# Side-chain replacements in a minibinder against a Panacea domain

The target was a bacterial Panacea domain-containing protein, possibly a single domain of it.

Target sequence: MTSIFDVAAYVLDKLGVMTTMKLEKLCYYSQAWSLVWDERRLFPERFEAWANGPVCPDLYHAHKGMFKITRGDIHGDPSNIDEDGTSTIRCPKR

Starting 94-residue minibinder: MLKKVLEDKDGQFIFFLLMVPLPKGKELTLEEAIKTARENGFEFSEESIKKMLKLVNKNRSKFDKENVNDPEVIKKQAKINKEAGEEYEKLKKQ

Backbone model:
Amino acid sequence: MTSIFDVAAYVLDKLGVMTTMKLEKLCYYSQAWSLVWDERRLFPERFEAWANGPVCPDLYHAHKGMFKITRGDIHGDPSNIDEDGTSTIRCPKR
Amino acid sequence: MLKKVLEDKDGQFIFFLLMVPLPKGKELTLEEAIKTARENGFEFSEESIKKMLKLVNKNRSKFDKENVNDPEVIKKQAKINKEAGEEYEKLKKQ
């Protein structure tokens, strides 16, 4: 199963440097659309309701103290997204 | 599919604004929306932000910022965002 770090890597590969707040929200946004389009989670990690919106604690610990983040600042394999989810058409898969 | 989601800058920004927690009875102001856009690298004109903000404030009471892990809530949030984005597309054509 894809992890949130694979999704974060994919997002940063496509969009480049961004604020850490934007990365958290884009990961949440990606999960939301996977549930709408594919009826399944893109990644298993959970979010908490923080003062500025949903935050994944696991992802937060990777960017804690940073204002901006780029691809080189985190680990993940974006090919897991391309292999599994980006091209997944309409059906939930195990 | 995720590529298409990440290319939809209007939808991303509307979602970003919907997730901003505010005190009861408060709406997001244009000044706050412009500041949010500039700080997080969203490149919209003030006119576009004004149109999107109207839709955000119309829909923000429906957005559940507490139950961020419930799959039905996550799906509902994305559907509210999709509807707002479709309404924004209609405003752009006028």
């Amino acid at each position: 199963m894809t992890s949130i770090f694979d999704v974060a890597a994919y997002v940063l590969d496509k969009l480049g440097v961004m604020t850490t707040m934007k990365l958290e929200k884009l990961c949440y946004y990606s999960q939301a659309w996977s549930l709408v389009w594919d009826e399944r989670r893109l990644f298993p990690e959970r979010f908490e309701a923080w003062a500025n919106g949903p935050v994944c604690p696991d992802l937060y610990h990777a960017h804690k103290g940073m204002f901006k983040i780029t691809r080189g600042d985190i680990h993940g394999d974006p090919s897991n997204i391309d292999e599994d989810g980006t091209s997944t058409i309409r059906c939930p898969k195990r | 599919m995720l590529k298409k989601v990440l290319e939809d800058k209007d939808g991303q920004f509307i979602f970003f604004l919907l997730m901003v927690p505010l005190p009861k009875g408060k709406e997001l102001t244009l000044e706050e929306a412009i500041k949010t856009a500039r700080e997080n690298g969203f490149e919209f004109s003030e006119e576009s932000i004004k149109k999107m903000l109207k839709l955000v404030n119309k829909n923000r009471s429906k957005f559940d910022k507490e139950n961020v892990n419930d799959p039905e809530v996550i799906k509902k949030q994305a559907k509210i965002n999709k509807e707002a984005g479709e309404e924004y597309e209609k405003l752009k054509k006028q």

Structures and changes in binding were all predicted, and none was measured.

The binder's first helix lay against target Y10, V11, K14, Y29 and W33. Its second helix set F15 against target Y28 and Y29, and F16 against target M21, K22 and K25. A loop carrying binder V68 and N69 met target Y28, R41 and R46 through A49, while the fifth helix covered target A32, W33, L35 and V36. Each step made replacements in the parent, the best design up to that point.

## 1. L2N/V5I/K65N

With L2N/V5I/K65N the modelled interface improved, and this design became the parent. Binder I5 kept valine's contacts with target Y29 and W33 and reached S30, so its extra carbon may have helped. Binder N2 gave up target Y10, S30 and L42, while binder M1 moved from target W37 to Y10. Position 65 remained peripheral.

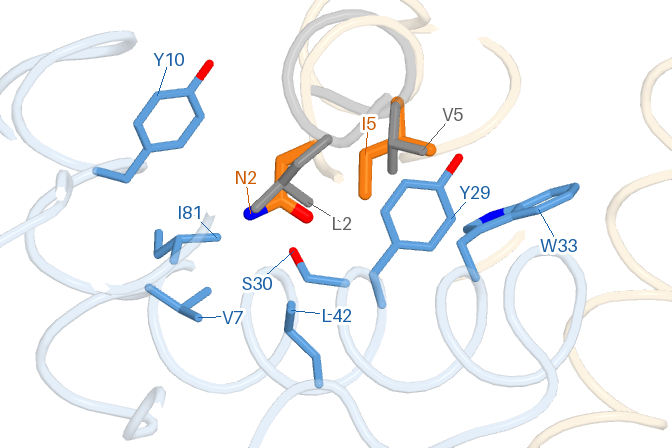
L2N and V5I near target Y10, Y29, S30 and W33, with old side chains gray, new ones orange and target residues blue. These views use one predicted model apiece and draw its polar contacts as dashes; the text counts only contacts that most of the models share.

## 2. N69D/I74M/Q77H

Predicted affinity rose with N69D/I74M/Q77H, and all three were carried forward. Binder D69 retained asparagine's backbone hydrogen bonds, and its negative charge added salt bridges to target R41 and R46. Binder M74 reached target Q31 as well as Y28, A32 and L35, and binder H77 hydrogen-bonded to target Y28. Any of these gains could have contributed.

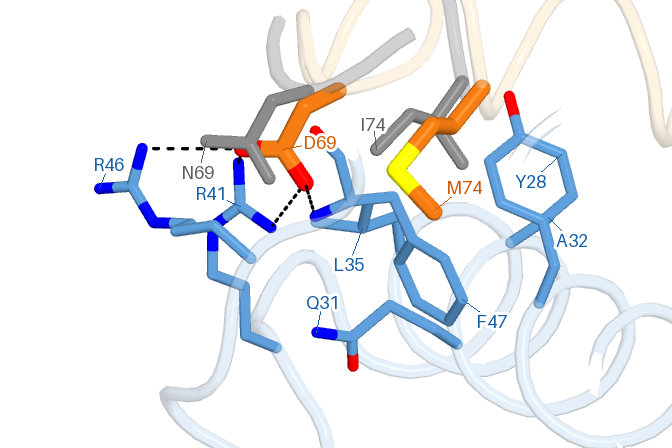
I74M and N69D with target Y28, Q31, L35, R41 and R46.

## 3. N2L/I5V/H77Q

N2L/I5V/H77Q was expected to hurt, so the parent stayed. These reversions restored binder L2 against target Y10 and S30, but binder V5 lost target S30 and binder Q77 lost the hydrogen bond to target Y28. The two losses apparently outweighed the recovered packing.

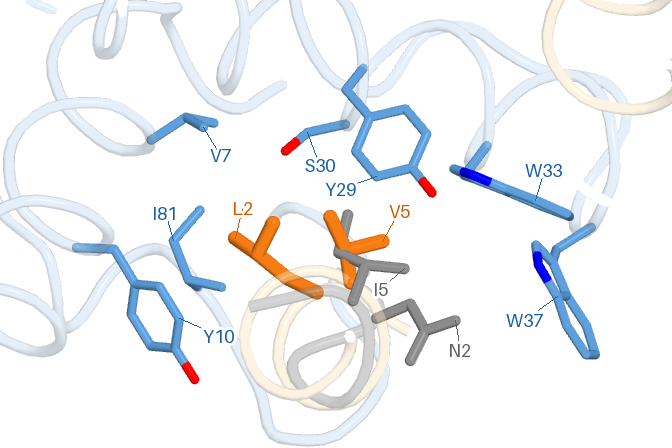
N2L and I5V with target Y10, Y29, S30 and W33.

## 4. E66N/D69P/M74L

The modelled interface deteriorated sharply with E66N/D69P/M74L, which was dropped. Proline has neither a charge nor a backbone NH, and binder P69 lost aspartate's bonds to target R41, R46 and F47. Binder L74 held no lasting contact, and the pose shifted. Position 66 was marginal throughout, making the other two replacements likelier causes.

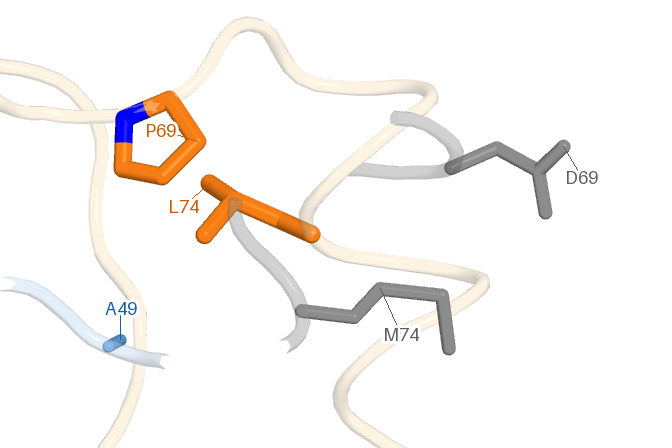
D69P and M74L near target A49, with the old binder laid onto the new pose.

## 5. K3F/F16L/K75L

K3F/F16L/K75L was computed to be unfavorable and was not kept. Binder F3 added target I81, but binder L16 lost target M21. Binder L75 still touched target L35 and V36 but could not replace lysine's salt bridge to target E39, a plausible cost.

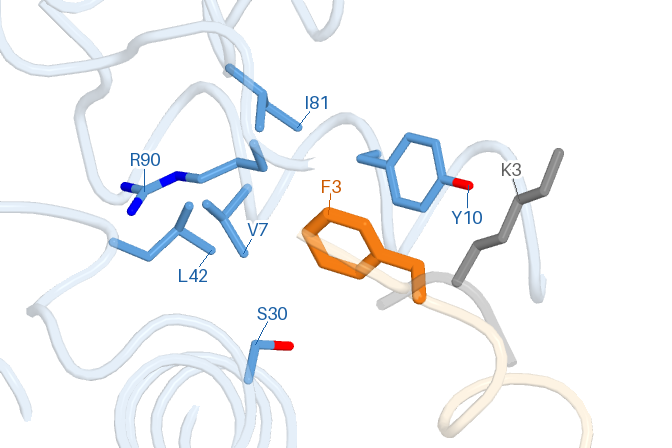
K3F with target Y10, L42 and I81.

## 6. I5V/Q12Y/N40T

The I5V/Q12Y/N40T variant was expected to be a weaker binder and was set aside. Binder V5 came away from target Y29, S30 and W33. Binder T40 lay against target M21, K22 and K25 without asparagine's hydrogen bonds to T19 and K22. Binder Y12 gained target Y29, apparently too little compensation.

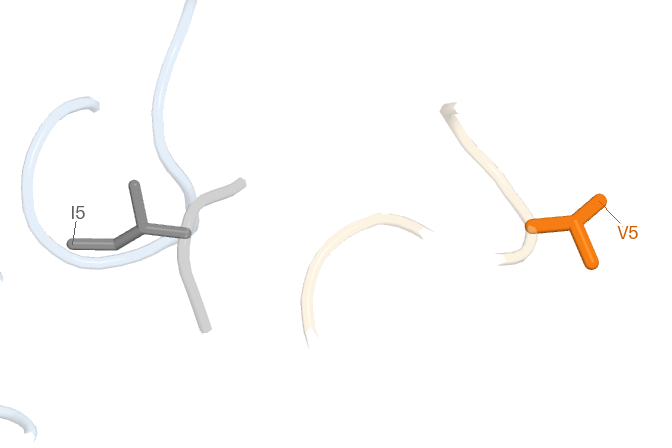
I5V, with the old binder laid onto the new pose and no target residue close enough to draw.

## 7. K3W/E39Q

K3W/E39Q left predicted affinity about level, and the parent stood. Binder W3 spread from target Y10 to S30, L42 and I81, while binder I5 lost target S30, so the indole may have traded one contact for others. Binder position 39 only grazed target T19 and F67, charged or neutral.

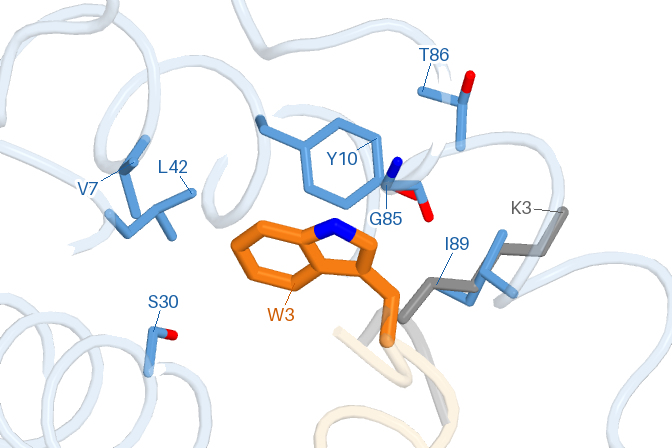
K3W with target Y10, S30 and L42.

## 8. M1H/E66M/D69W

Predicted affinity fell with M1H/E66M/D69W, and it was discarded. Binder H1 left the hydrophobic patch of target V7, Y10, L42 and I81 that methionine had covered. Binder W69 kept a backbone hydrogen bond to target R41 but lost the salt bridges, probably a substantial cost. Neighboring binder V68 lost its hydrogen bond to target Y28, while position 66 stayed peripheral.

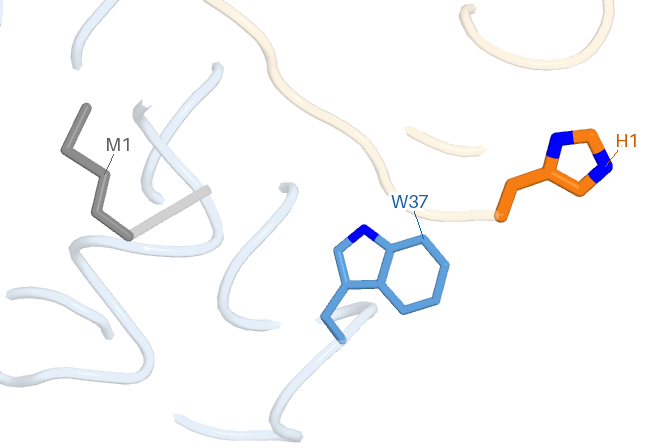
M1H near target W37, with the old binder laid onto the new pose.

## 9. L6W/Q12S/F42Y

L6W/Q12S/F42Y was expected to hurt and went no further. Binder W6 traded target Y10 and K14 for L15, L26 and I89, and binder I5 lost target Y29, S30 and W33, suggesting that the bulky ring displaced the first helix. The short binder S12 only brushed target L26, while binder Y42 kept target K22.

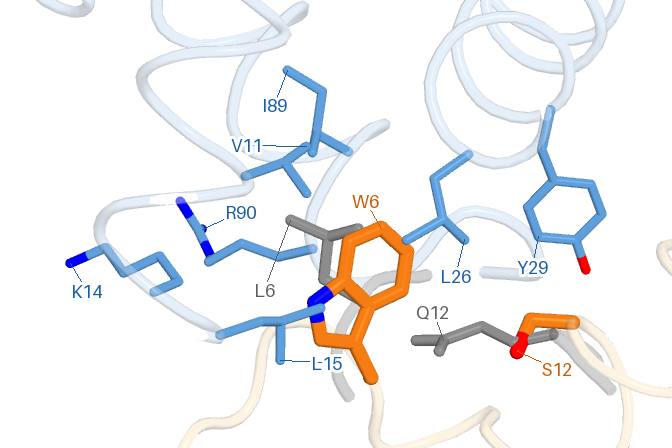
L6W and Q12S with target V11, L15, L26 and I89.

## 10. N2R/L6P

N2R/L6P made the modelled interface deteriorate, leaving the parent in place. Binder R2 gained a salt bridge to target D38 and contact with W37. However, binder P6 abandoned target Y10, V11 and K14 for Y29, which binder I5 lost. Proline may have distorted the helix.

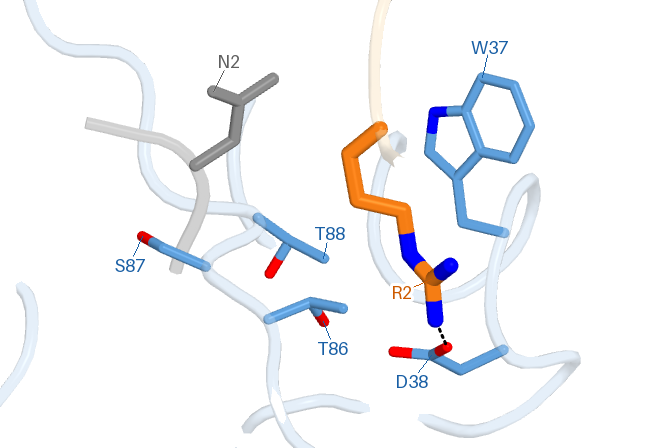
N2R with target W37 and D38, the old binder laid onto the new pose.

## 11. L6I/E39L/P71L

L6I/E39L/P71L was computed to be roughly neutral and was not adopted. Binder I6 preserved leucine's contacts and added target L15, consistent with a site suited to medium aliphatic side chains. Binder L71 reached target R41 as well as L35, without evident benefit, and binder L39 stayed at the margin.

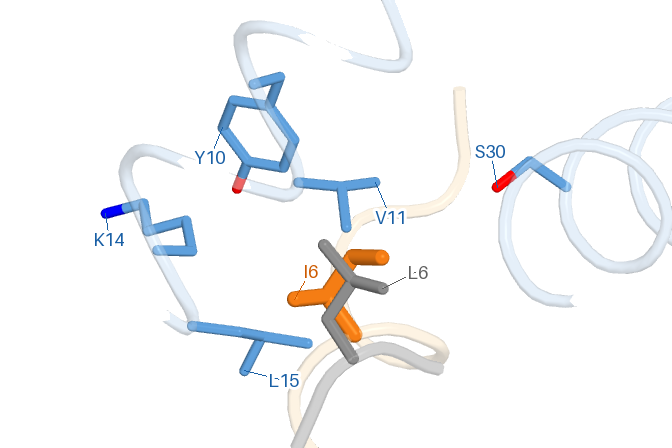
L6I with target Y10, V11, K14 and L15.

## 12. M1R/K3Y/N40Q

Predicted affinity hardly moved with M1R/K3Y/N40Q, so the parent remained. Binder R1 exchanged the hydrophobic patch for target D84, S87 and T88, and binder Y3 left target Y10, suggesting an adaptable N-terminus. Binder Q40, still an amide, preserved the hydrogen bonds to target T19 and K22.

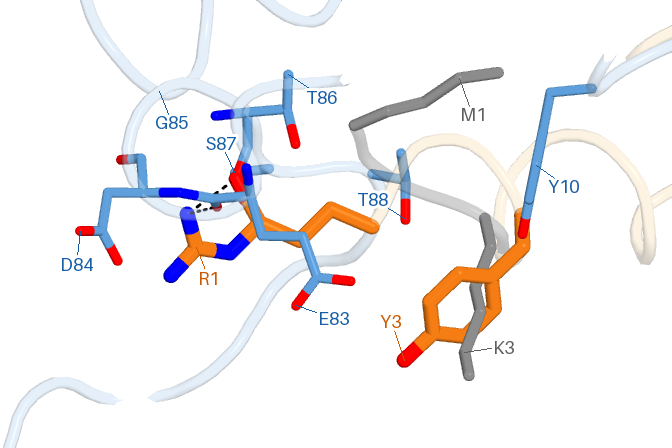
M1R and K3Y with target D84, S87 and T88.

## 13. I5A/L6Y/V68F

I5A/L6Y/V68F gave what was expected to be a weaker binder, and it was dropped. Binder A5 and Y6 both left their usual sites on the target helices. Binder F68 kept the backbone hydrogen bond to target Y28 but exchanged F47 and E48 for G53. Poorer fit at either site could explain the result.

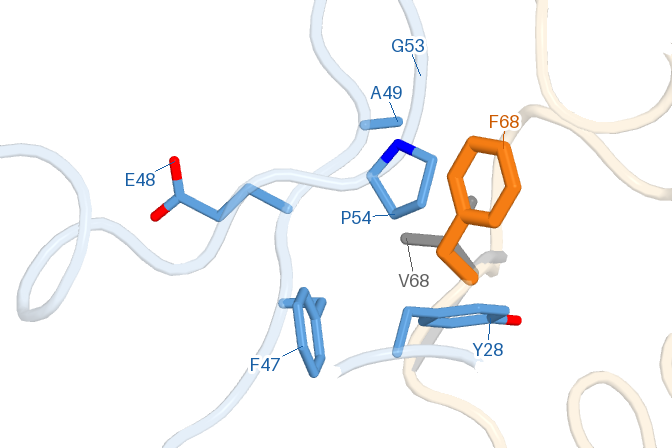
V68F with target Y28, F47, E48 and G53.

## 14. M1T/E39K/M74R

M1T/E39K/M74R was computed to be strongly unfavorable and was rejected. The variant could not be placed reliably on the target, so its contacts were unknown. One possibility was that binder R74 brought charge into methionine's largely nonpolar site at target Y28, A32 and L35, near the positive R41.

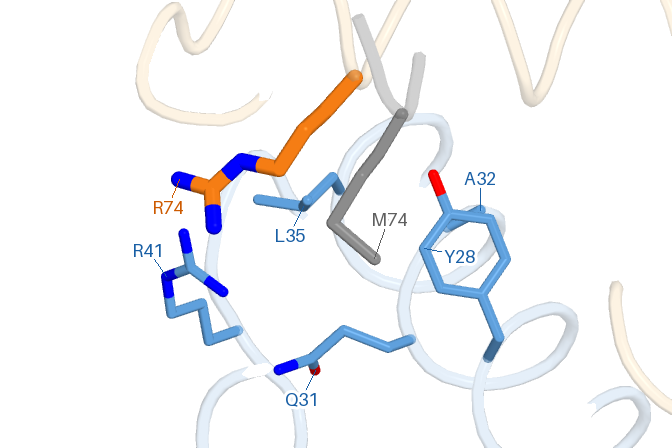
M74R with target Y28, A32, L35 and R41, the variant laid onto the earlier design's pose.

## 15. I5L/F16H/E66Y

The modelled interface was about as good with I5L/F16H/E66Y, and the parent was retained. Binder L5 held target Y29 and W33 but not S30. Binder H16 lost target M21 yet kept K22 and K25, adding a backbone hydrogen bond to K25 that perhaps compensated. Binder Y66 merely skimmed target A49.

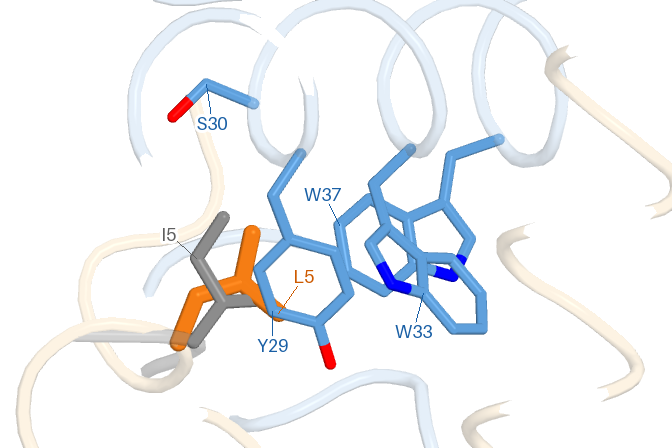
I5L with target Y29, S30 and W33.

## 16. Q12H/D69E/A78L

Predicted affinity fell with Q12H/D69E/A78L, which was not kept. Binder H12 added target K22, and binder L78 added target Y29 and V36. Binder E69 retained the salt bridges but no longer packed against target F47, and binder K75 lost its salt bridge to target E39. The longer side chains may have disturbed a close fit.

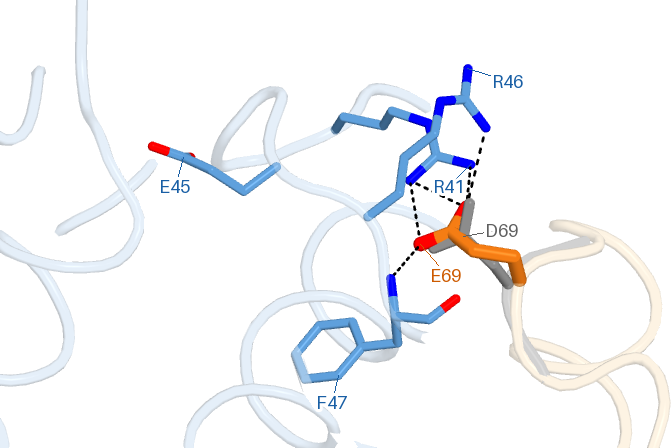
D69E with target R41, R46 and F47.

## 17. F15E/P71I/A78I

F15E/P71I/A78I was expected to hurt badly and was discarded. Binder E15 lost target Y28, replacing an aromatic contact with a charge beside Y29. Binder I71 kept target L35 and binder I78 added target Y29 and V36, but the pose shifted and binder K75 lost target L35 and E39. The missing ring and crowding at 78 were both plausible causes.

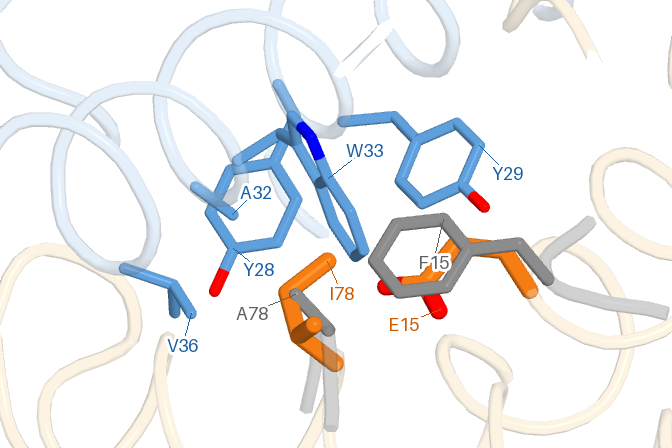
A78I and F15E with target Y28, Y29, A32 and V36.

## 18. N2A/F15D/M19F

With N2A/F15D/M19F, predicted affinity fell steeply, and the parent stayed. Binder D15 lost target Y28, as glutamate had, strengthening the inference that these target tyrosines suit an aromatic partner better than an acid. Binder F19 kept target Y28 and P54 but lost K25, and binder A2 had no stable contact.

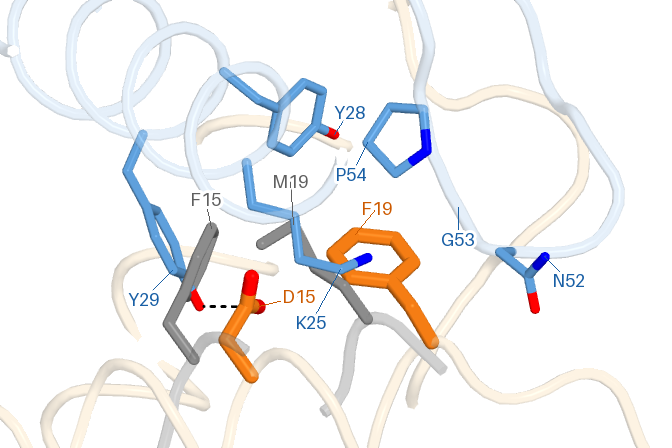
M19F and F15D with target K25, Y28, Y29 and P54.

## 19. M19A/V20I

M19A/V20I was computed to be favorable and became the parent. Binder A19 kept target K25 while giving up Y28 and P54, and binder I20 only lightly touched target K25 and N52. Farther away, binder M1 gained a backbone hydrogen bond with target D82. These contacts did not clearly explain the gain, although helix-favoring alanine may have eased crowding.

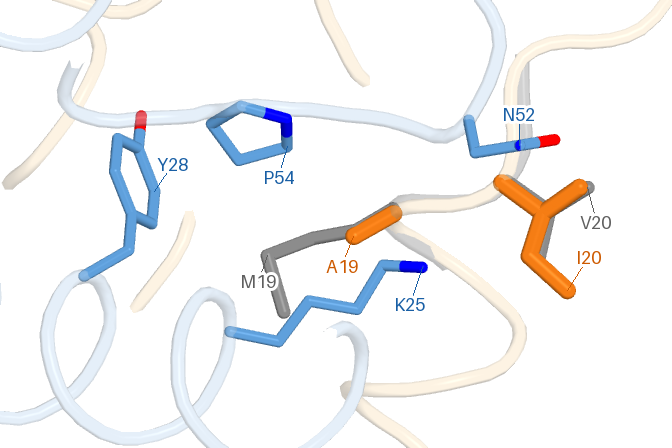
M19A and V20I with target K25, Y28, N52 and P54.

## The final design

The best design carried L2N/V5I/M19A/V20I/K65N/N69D/I74M/Q77H. It had a confidently predicted interface and was expected to be a much stronger binder than the start.

Final sequence: MNKKILEDKDGQFIFFLLAIPLPKGKELTLEEAIKTARENGFEFSEESIKKMLKLVNKNRSKFDNENVDDPEVMKKHAKINKEAGEEYEKLKKQ

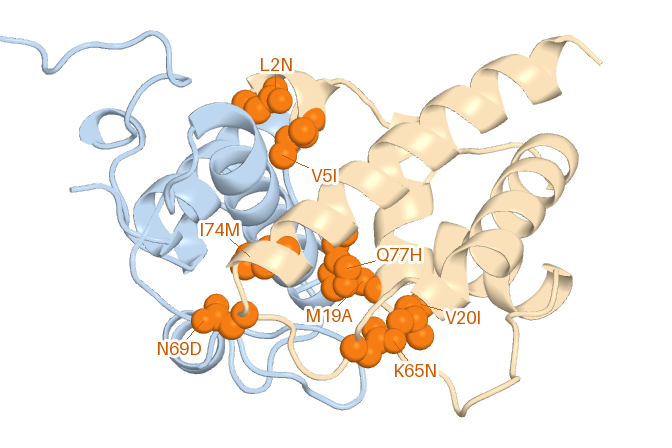
The final complex, with the target pale blue, the binder pale orange and side chains that differ from the start as orange spheres.

## What the predictions favor

Since replacements came in groups, preferences at single positions remain inferences. The modelled interface centered on target Y28 and Y29. Around them, the predictions favored an aromatic ring at binder 15, valine at 68, flexible nonpolar methionine at 74 and a hydrogen-bonding histidine at 77.

The binder's first helix did best with medium aliphatic residues: isoleucine or leucine at 5, against target Y29 and W33, and at 6, against target Y10, V11 and K14. Favored polar partners were binder D69 for target R41 and R46, binder K75 for target E39, and an amide at binder 40 for target T19. Alanine suited binder 19 and 78. Binder 3, 39 and 66 appeared tolerant.

The predictions argued against acids at binder 15, proline or large rings at 6 and 69, and bulk at 78, and more tentatively against arginine at 74 or replacing Q12. Extra contacts seldom raised predicted affinity when established ones were lost elsewhere.